# Antibody side chains against a bacterial plasmid maintenance system killer protein

The site on the bacterial plasmid maintenance system killer protein posed a mixed chemical problem. Basic and acidic side chains lay beside prolines and other nonpolar residues on a largely helical surface, so an antibody had to cover hydrophobic patches while accommodating both charges.

Target sequence: MIWTLADDATRDIWNGVNSRAARRIPKELWPIVRRKMDQIDAVTRLDDLRVPPGNRLHALTGDLAGQHAVRVNDQYRIVFRFEGSDAFDVRCTDYH

Starting antibody Fv: VH: QVQLVQSGAEVKKPGASVKVSCKAFGYTSTDYIMHWVRQAPGQGLEWVGWISFDDGLTNYAQKFQGRVTMTRDTSISTAYMELSRLRSDDTAVYYCARADIDLMVMDIWGQGTMVTVSS VL: DIQMTQSPSSVSASVGDRVTIACRASESVRKYVNWYQQRPGKAPQLLIYASNWLQSGVPSRFSGSGSGTDFTLTINSLQPEDFATYYCQQDWGLTLTFGGGTKLEIK

The two are predicted to dock like this:
């Protein structure tokens, strides 16, 4: 399950709130972001996120070591920490 | 312009195999999954399976496990569905439909390929 | 497999009417139901994805709603070109399944 969200844009997109914060992420991506978050919320094992293959699940390195990402598109990804069966600090961010 | 063009109609005898092709135009195929969906005359839509163009990963409906094989050739942007041990109730129009690898939604459909199985 | 039960199987309506088609999943599919239109002799066309997102190029008289197990497609101000069969489909489960279809006949 998703326990915590790291920013207002991610929270508002997941809750279906059309706010200024949510609009920092292009609206055409909101269905993809919600679907990826619903997958993160539903899985009990991190490796279950390797499907569908478009997720491109991978571990992060450097300052983000211990975190993981799934792809949204060429510009955006969802970053999170996964412990046990729960996800923390979930956020949709730009790759740069 | 984005489109999917399928191979022509096929007439087969029971026990034979058929291989239908679906060529993609106007987009980068490796970002997409290709679904196959069939429709028997006067009937509804039935999902057969999908193939990922990127890595060739497949997922088949249980009903078709062991009889269907999906392949692709990325160099010509073409997906294939082969159905073996044909029976009369395999008579249908077979559609290919692409889906964004992230959304899984069938946004562009081929024109359909009629496969007739008769003795 | 997740079963999709679609109702009614057919409906007859007049131009300008509001038509609603229902779809029920055998277990929760969250919001992951798509709607397709199929005109006679043609391939299906996507109308709605993820319950309520309108596909590009689809007229705004089409709308969708629902989550969990119960979903609807609504056509406001029915037009002659809306004569077709409509299918719901879920893509949340490991396998994809379609509803049985609803044939819309224009009076």
């Amino acid at each position: 399950m998703i326990w915590t969200l790291a920013d207002d844009a991610t929270r508002d997109i997941w809750n279906g709130v059309n706010s200024r914060a949510a609009r920092r992420i292009p609206k055409e991506l909101w269905p993809i972001v919600r679907r990826k978050m619903d997958q993160i919320d539903a899985v009990t094992r991190l490796d279950d996120l390797r499907v569908p293959p478009g997720n491109r699940l991978h571990a992060l390195t450097g300052d983000l070591a211990g975190q993981h990402a799934v792809r949204v598109n060429d510009q955006y990804r969802i970053v999170f920490r996964f412990e046990g069966s729960d996800a923390f600090d979930v956020r949709c961010t730009d790759y740069h | 312009q984005v489109q999917l063009v399928q191979s022509g109609a096929e007439v087969k005898k029971p026990g034979a195999s058929v291989k239908v092709s679906c060529k993609a135009f106007g987009y980068t195929s490796t970002d997409y999954i290709m679904h196959w969906v069939r429709q028997a005359p006067g009937q509804g839509l039935e999902w057969v399976g999908w193939i990922s163009f990127d890595d060739g990963l497949t997922n088949y409906a249980q009903k078709f496990q062991g009889r269907v094989t999906m392949t692709r050739d990325t160099s010509i942007s073409t997906a294939y569905m082969e159905l073996s041990r044909l029976r009369s109730d395999d008579t249908a129009v077979y559609y290919c439909a692409r889906a964004d690898i992230d959304l899984m939604v069938m946004d562009i459909w081929g024109q359909g390929t009629m496969v007739t199985v008769s003795s | 497999d997740i079963q999709m039960t679609q109702s009614p199987s057919s409906v007859s309506a007049s131009v300008g009417d509001r038509v609603t088609i229902a779809c029920r999943a055998s277990e929760s599919v969250r919001k992951y139901v798509n709607w397709y239109q199929q005109r006679p002799g043609k391939a299906p066309q996507l109308l709605i994805y993820a319950s309520n997102w309108l596909q590009s190029g689809v007229p705004s008289r089409f709308s969708g709603s629902g989550s969990g197990t119960d979903f609807t497609l609504t056509i406001n101000s029915l037009q002659p070109e809306d004569f077709a069969t409509y299918y719901c489909q879920q893509d949340w489960g490991l396998t994809l399944t379609f509803g049985g279809g609803t044939k819309l006949e224009i009076k």

Numbering is sequential along each chain. Antibody residues are labelled heavy or light, and all others belong to the target. The structures and the direction of every binding change were computed, and none was checked by experiment.

## 1. Heavy L103->Y

With heavy L103->Y in CDR-H3, the design ranked level with the starting antibody, which remained the current lead. Leucine had lain against P31 and I32, whereas tyrosine kept only I32. Neighbouring heavy D102 gained contact with I32, possibly offsetting the loss.

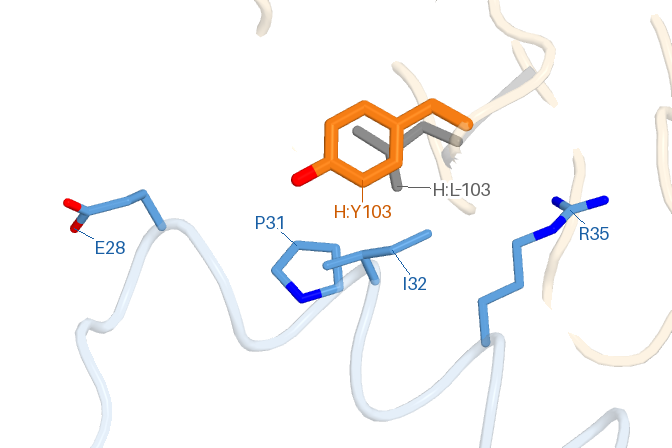
Heavy L103->Y near E28, P31, I32 and R35, with the old side chain gray, the new one orange and target residues blue. Only one of the repeated predictions is pictured each time, with dashes for its possible hydrogen bonds; only those that persist from model to model count as bonds in the text.

## 2. Light Y49->F/W53->S

Light Y49->F/W53->S, in the framework and CDR-L2 respectively, left the ranking about the same and was not kept. The tyrosine had touched P31 and the tryptophan K27, W30 and P31, but neither successor held a lasting contact. Light Y32 also lost its hydrogen bond to the R35 backbone. This aromatic patch apparently contributed little.

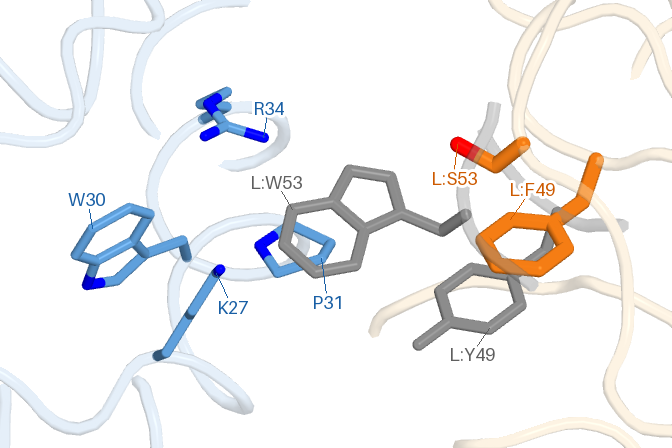
Light Y49->F/W53->S with target K27, W30, P31 and R34.

## 3. Light Y49->I

The framework replacement light Y49->I also ranked alongside the current lead and was set aside. Isoleucine gave up P31, and light Y32 again lost its bond to the R35 backbone, suggesting that both interactions were dispensable.

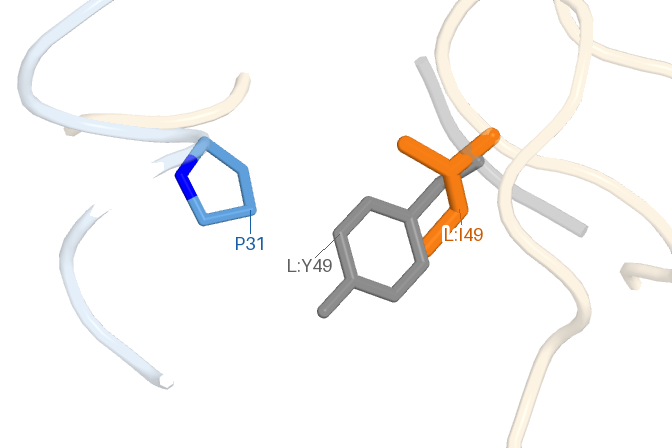
Light Y49->I beside target P31.

## 4. Heavy D102->E

Heavy D102->E in CDR-H3 gave a comparable predicted binder, and aspartate stayed. The longer glutamate preserved the salt bridges to K36 and R71 and additionally reached I32 and V72. Either acid seemed to suit this basic patch, with no evident reward for the extra packing.

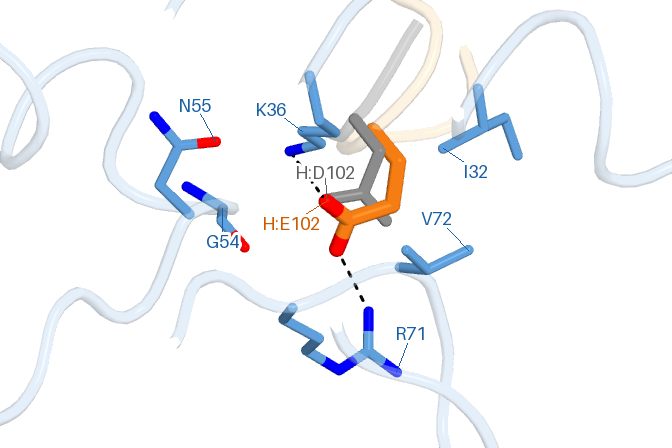
Heavy D102->E among target I32, K36, R71 and V72.

## 5. Heavy I101->V/light D91->N

Heavy I101->V/light D91->N ranked higher and became the current lead. In CDR-H3, the smaller valine retained contact with P53 and G54 and added a hydrogen bond between its backbone and that of G54. In CDR-L3, asparagine kept the hydrogen bond from its backbone to R35 but, being neutral, lost the salt bridge. Heavy D102 meanwhile gained I32 and lost its bridge to R71. A closer backbone fit may have helped, although this design could not separate the two replacements.

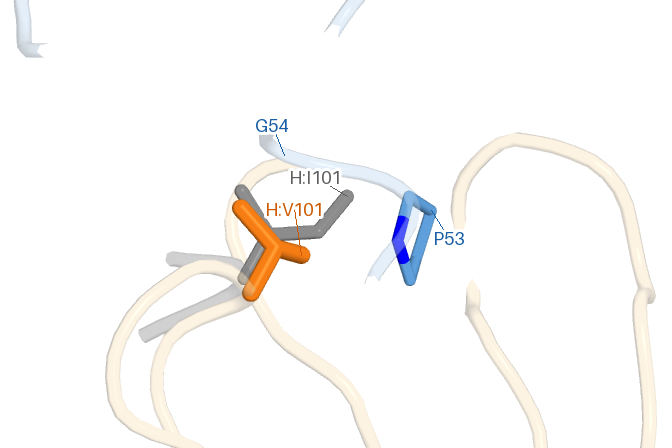
Heavy I101->V beside target P53 and G54.

## 6. Heavy F53->M

Heavy F53->M in CDR-H2 produced a better predicted binder and was carried forward. Neither phenylalanine nor the more flexible methionine touched the target consistently, so the contacts did not explain the gain.

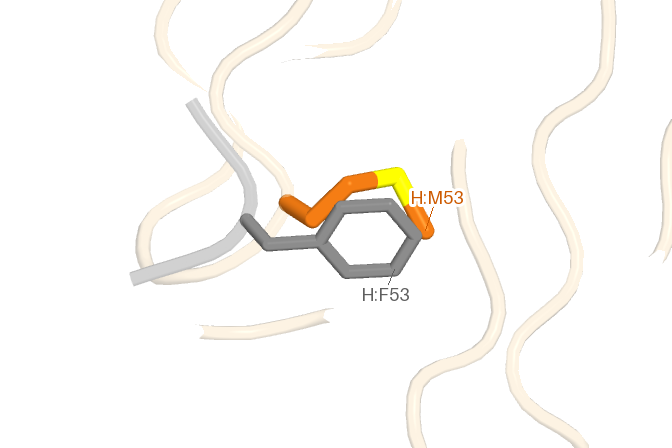
Heavy F53->M, with no target residue near enough to draw.

## 7. Light R30->H/W92->N

Light R30->H/W92->N ranked far below the current lead. In CDR-L1, histidine still touched D38 but lacked arginine's salt bridges to D38 and D41, as expected of a shorter, mostly neutral side chain. In CDR-L3, tryptophan had covered D38, Q39 and A42, while asparagine only grazed A42. Contacts shifted elsewhere too, and either the lost charge or the lost surface could have been responsible.

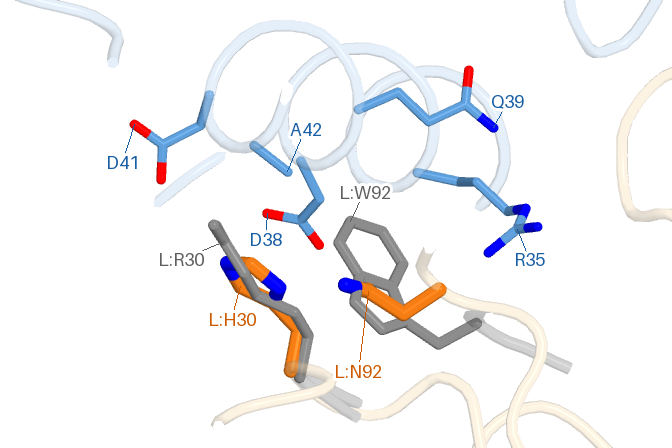
Light R30->H/W92->N facing target D38, Q39, D41 and A42.

## 8. Light Y32->W/W92->Y

Exchanging aromatics through light Y32->W/W92->Y gave a poorer predicted binder. The new CDR-L1 tryptophan kept a hydrogen bond to D38 but lost those that tyrosine had made to the R34 and R35 backbone. Light Y92 reached A42 alone, leaving D38 and Q39. Aromatic character thus seemed insufficient at one or both positions.

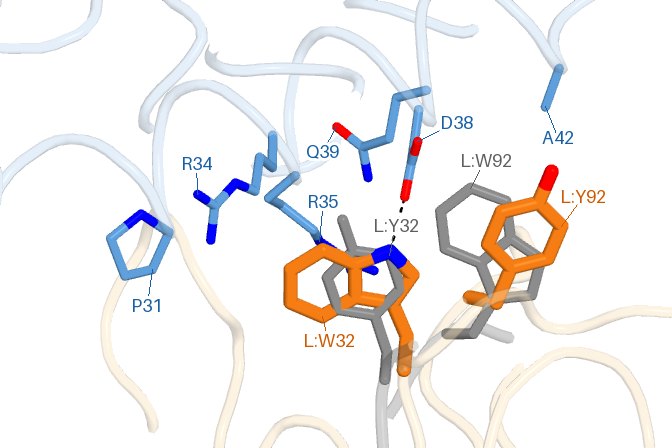
Light Y32->W/W92->Y with target R34, R35, D38, Q39 and A42.

## 9. Heavy D102->T/light W53->Y

The design carrying heavy D102->T/light W53->Y ranked far worse. Threonine stayed against K36 but lost the salt bridge and the I32 contact, and heavy L103 no longer met R35. Light Y53 kept P31 and added a hydrogen bond to R34. Removing the acid beside K36 was a plausible cause, though not an isolated one.

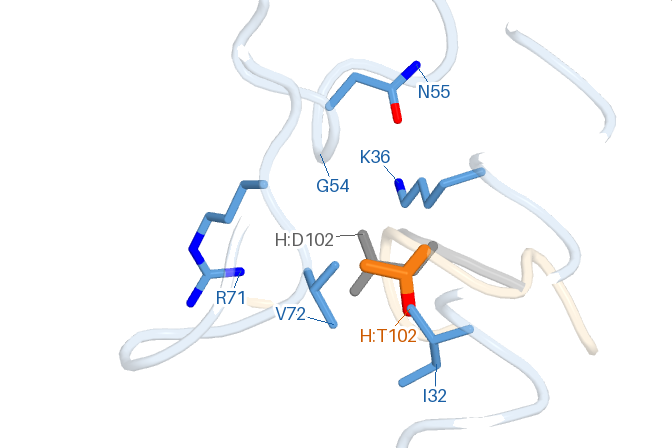
Heavy D102->T near target I32, K36 and R71.

## 10. Heavy V101->E/D102->T

Heavy V101->E/D102->T ranked lower than the current lead. Glutamate kept valine's contact with G54 and hydrogen-bonded to that residue's backbone. Threonine touched I32 and K36 and bonded to R35 through its own backbone, yet the K36 salt bridge was again missing. An acid one position earlier apparently could not substitute.

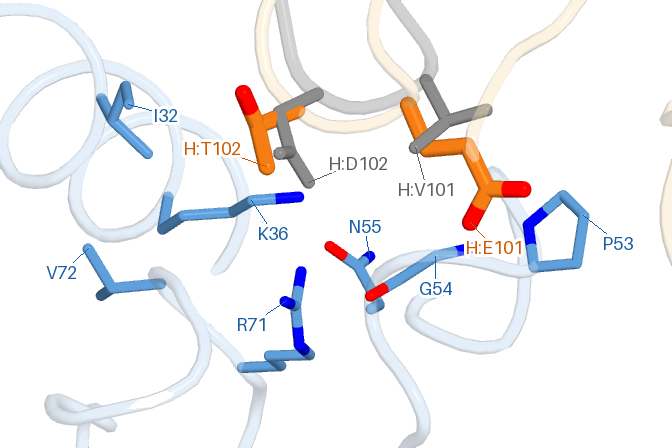
Heavy V101->E/D102->T with target I32, K36, P53 and G54.

## 11. Light N91->D

The reversion light N91->D ranked worse, so asparagine stayed. Aspartate kept the backbone hydrogen bond and restored the R35 salt bridge, while heavy L103 lost its packing against R35. This single replacement showed that the amide was preferred in the current lead. Perhaps the ion pair did not repay the cost of stripping water from a carboxylate, or it drew R35 away from the leucine.

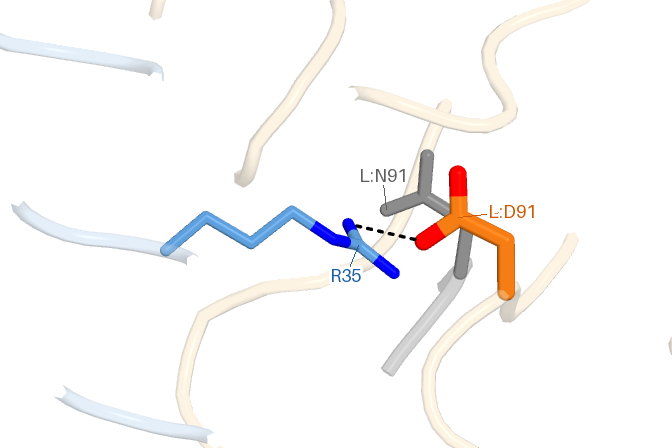
Light N91->D beside target R35.

## 12. Heavy D102->Y/light N91->Q

Heavy D102->Y/light N91->Q was a far poorer predicted binder. The old residues had supplied a salt bridge to K36 and a backbone hydrogen bond to R35, respectively. The new complex could not be modelled reliably, so lost charge and added bulk remained only conjectures.

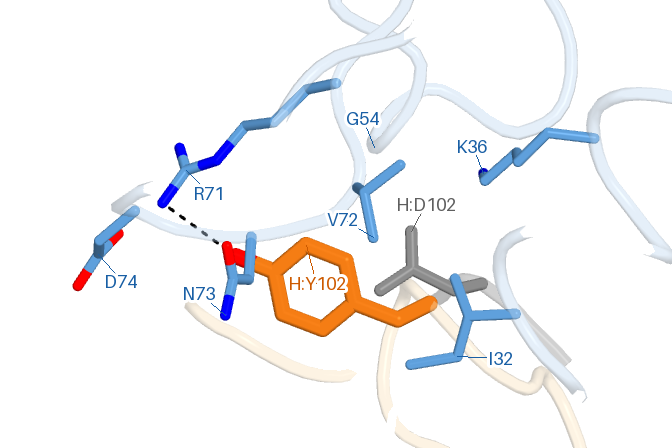
Heavy D102->Y with target I32, K36, R71 and V72.

## 13. Light W92->L

On its own, light W92->L ranked lower. Leucine retained Q39 but not D38 or A42. Elsewhere, light W53 left P31, light L94 met D48, and heavy L103 traded packing against R35 for a backbone hydrogen bond. The broad indole ring probably spanned this stretch of helix better than a smaller hydrophobic group could.

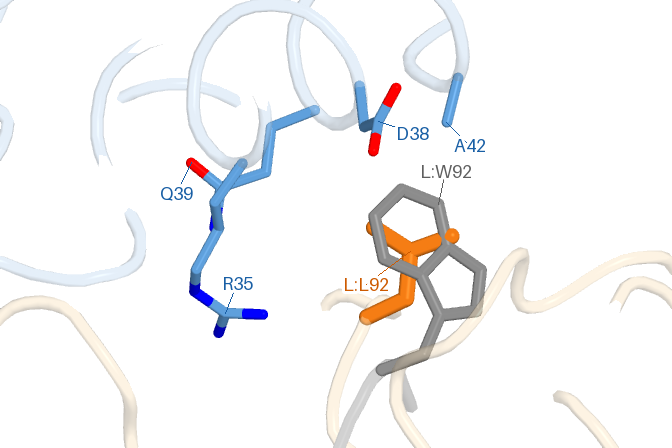
Light W92->L facing target R35, D38, Q39 and A42.

## 14. Heavy L103->K

A poorer predicted binder resulted from heavy L103->K. Leucine had nestled among P31, I32 and R35, whereas lysine merely brushed I32, and heavy D102 lost its hold on K36. A new salt bridge from heavy D31 to R56 did not compensate. Unlike the neutral tyrosine tolerated earlier, a cation probably fitted badly on a nonpolar patch bordered by basic residues.

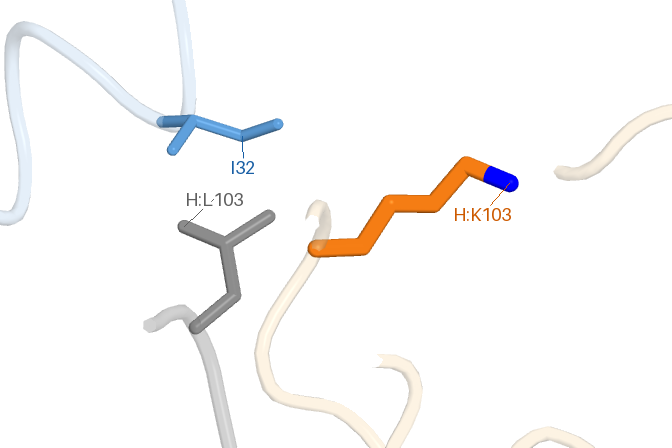
Heavy L103->K near target I32, with the old binder overlaid on the new pose.

## 15. Light L96->Y

Light L96->Y in CDR-L3 ranked better and was retained. Leucine had made no persistent target contact, and tyrosine only just reached R35. The larger ring may have filled space or supported nearby loops, but so slight a contact did not establish a cause.

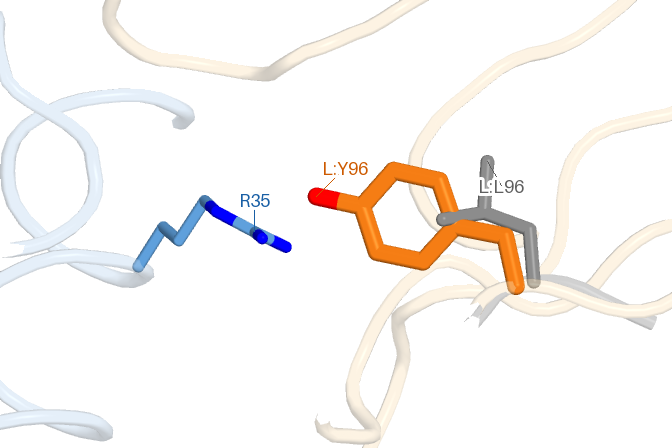
Light L96->Y beside target R35.

## The final design and the target's preferences

The best design combined heavy F53->M/I101->V with light D91->N/L96->Y. It ranked far higher than the starting antibody, and its interface was predicted with confidence.

Final sequence: VH: QVQLVQSGAEVKKPGASVKVSCKAFGYTSTDYIMHWVRQAPGQGLEWVGWISMDDGLTNYAQKFQGRVTMTRDTSISTAYMELSRLRSDDTAVYYCARADVDLMVMDIWGQGTMVTVSS VL: DIQMTQSPSSVSASVGDRVTIACRASESVRKYVNWYQQRPGKAPQLLIYASNWLQSGVPSRFSGSGSGTDFTLTINSLQPEDFATYYCQQNWGLTYTFGGGTKLEIK

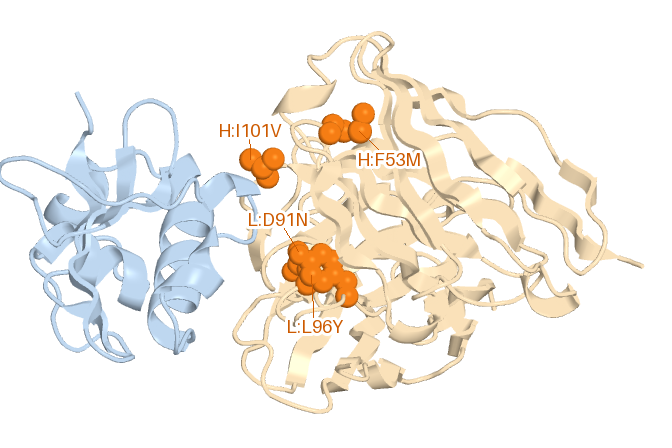
The final complex, with the target pale blue, the antibody pale orange and side chains that differ from the start as orange spheres.

The predictions favored an interface built around the helical stretch from P31 to A42. On the heavy chain, they favored an acid at 102 facing K36 and an uncharged, hydrophobic side chain at 103 against I32. On the light chain, they favored tryptophan at 92 across D38, Q39 and A42, with asparagine at 91 and tyrosine at 96 near R35. Heavy M53 was preferred without steady contact.

Support was less direct for light R30 pairing with D38 and D41, light Y32 bonding to the helix backbone, and compact heavy V101 against G54, because these changed only alongside other residues. Light positions 49 and 53 appeared permissive.

The predictions argued against shrinking light W92, placing lysine at heavy 103 and, on the evidence of paired replacements, removing the acid at heavy 102. They also disfavored aspartate at light 91, where the neutral amide ranked higher despite making no salt bridge.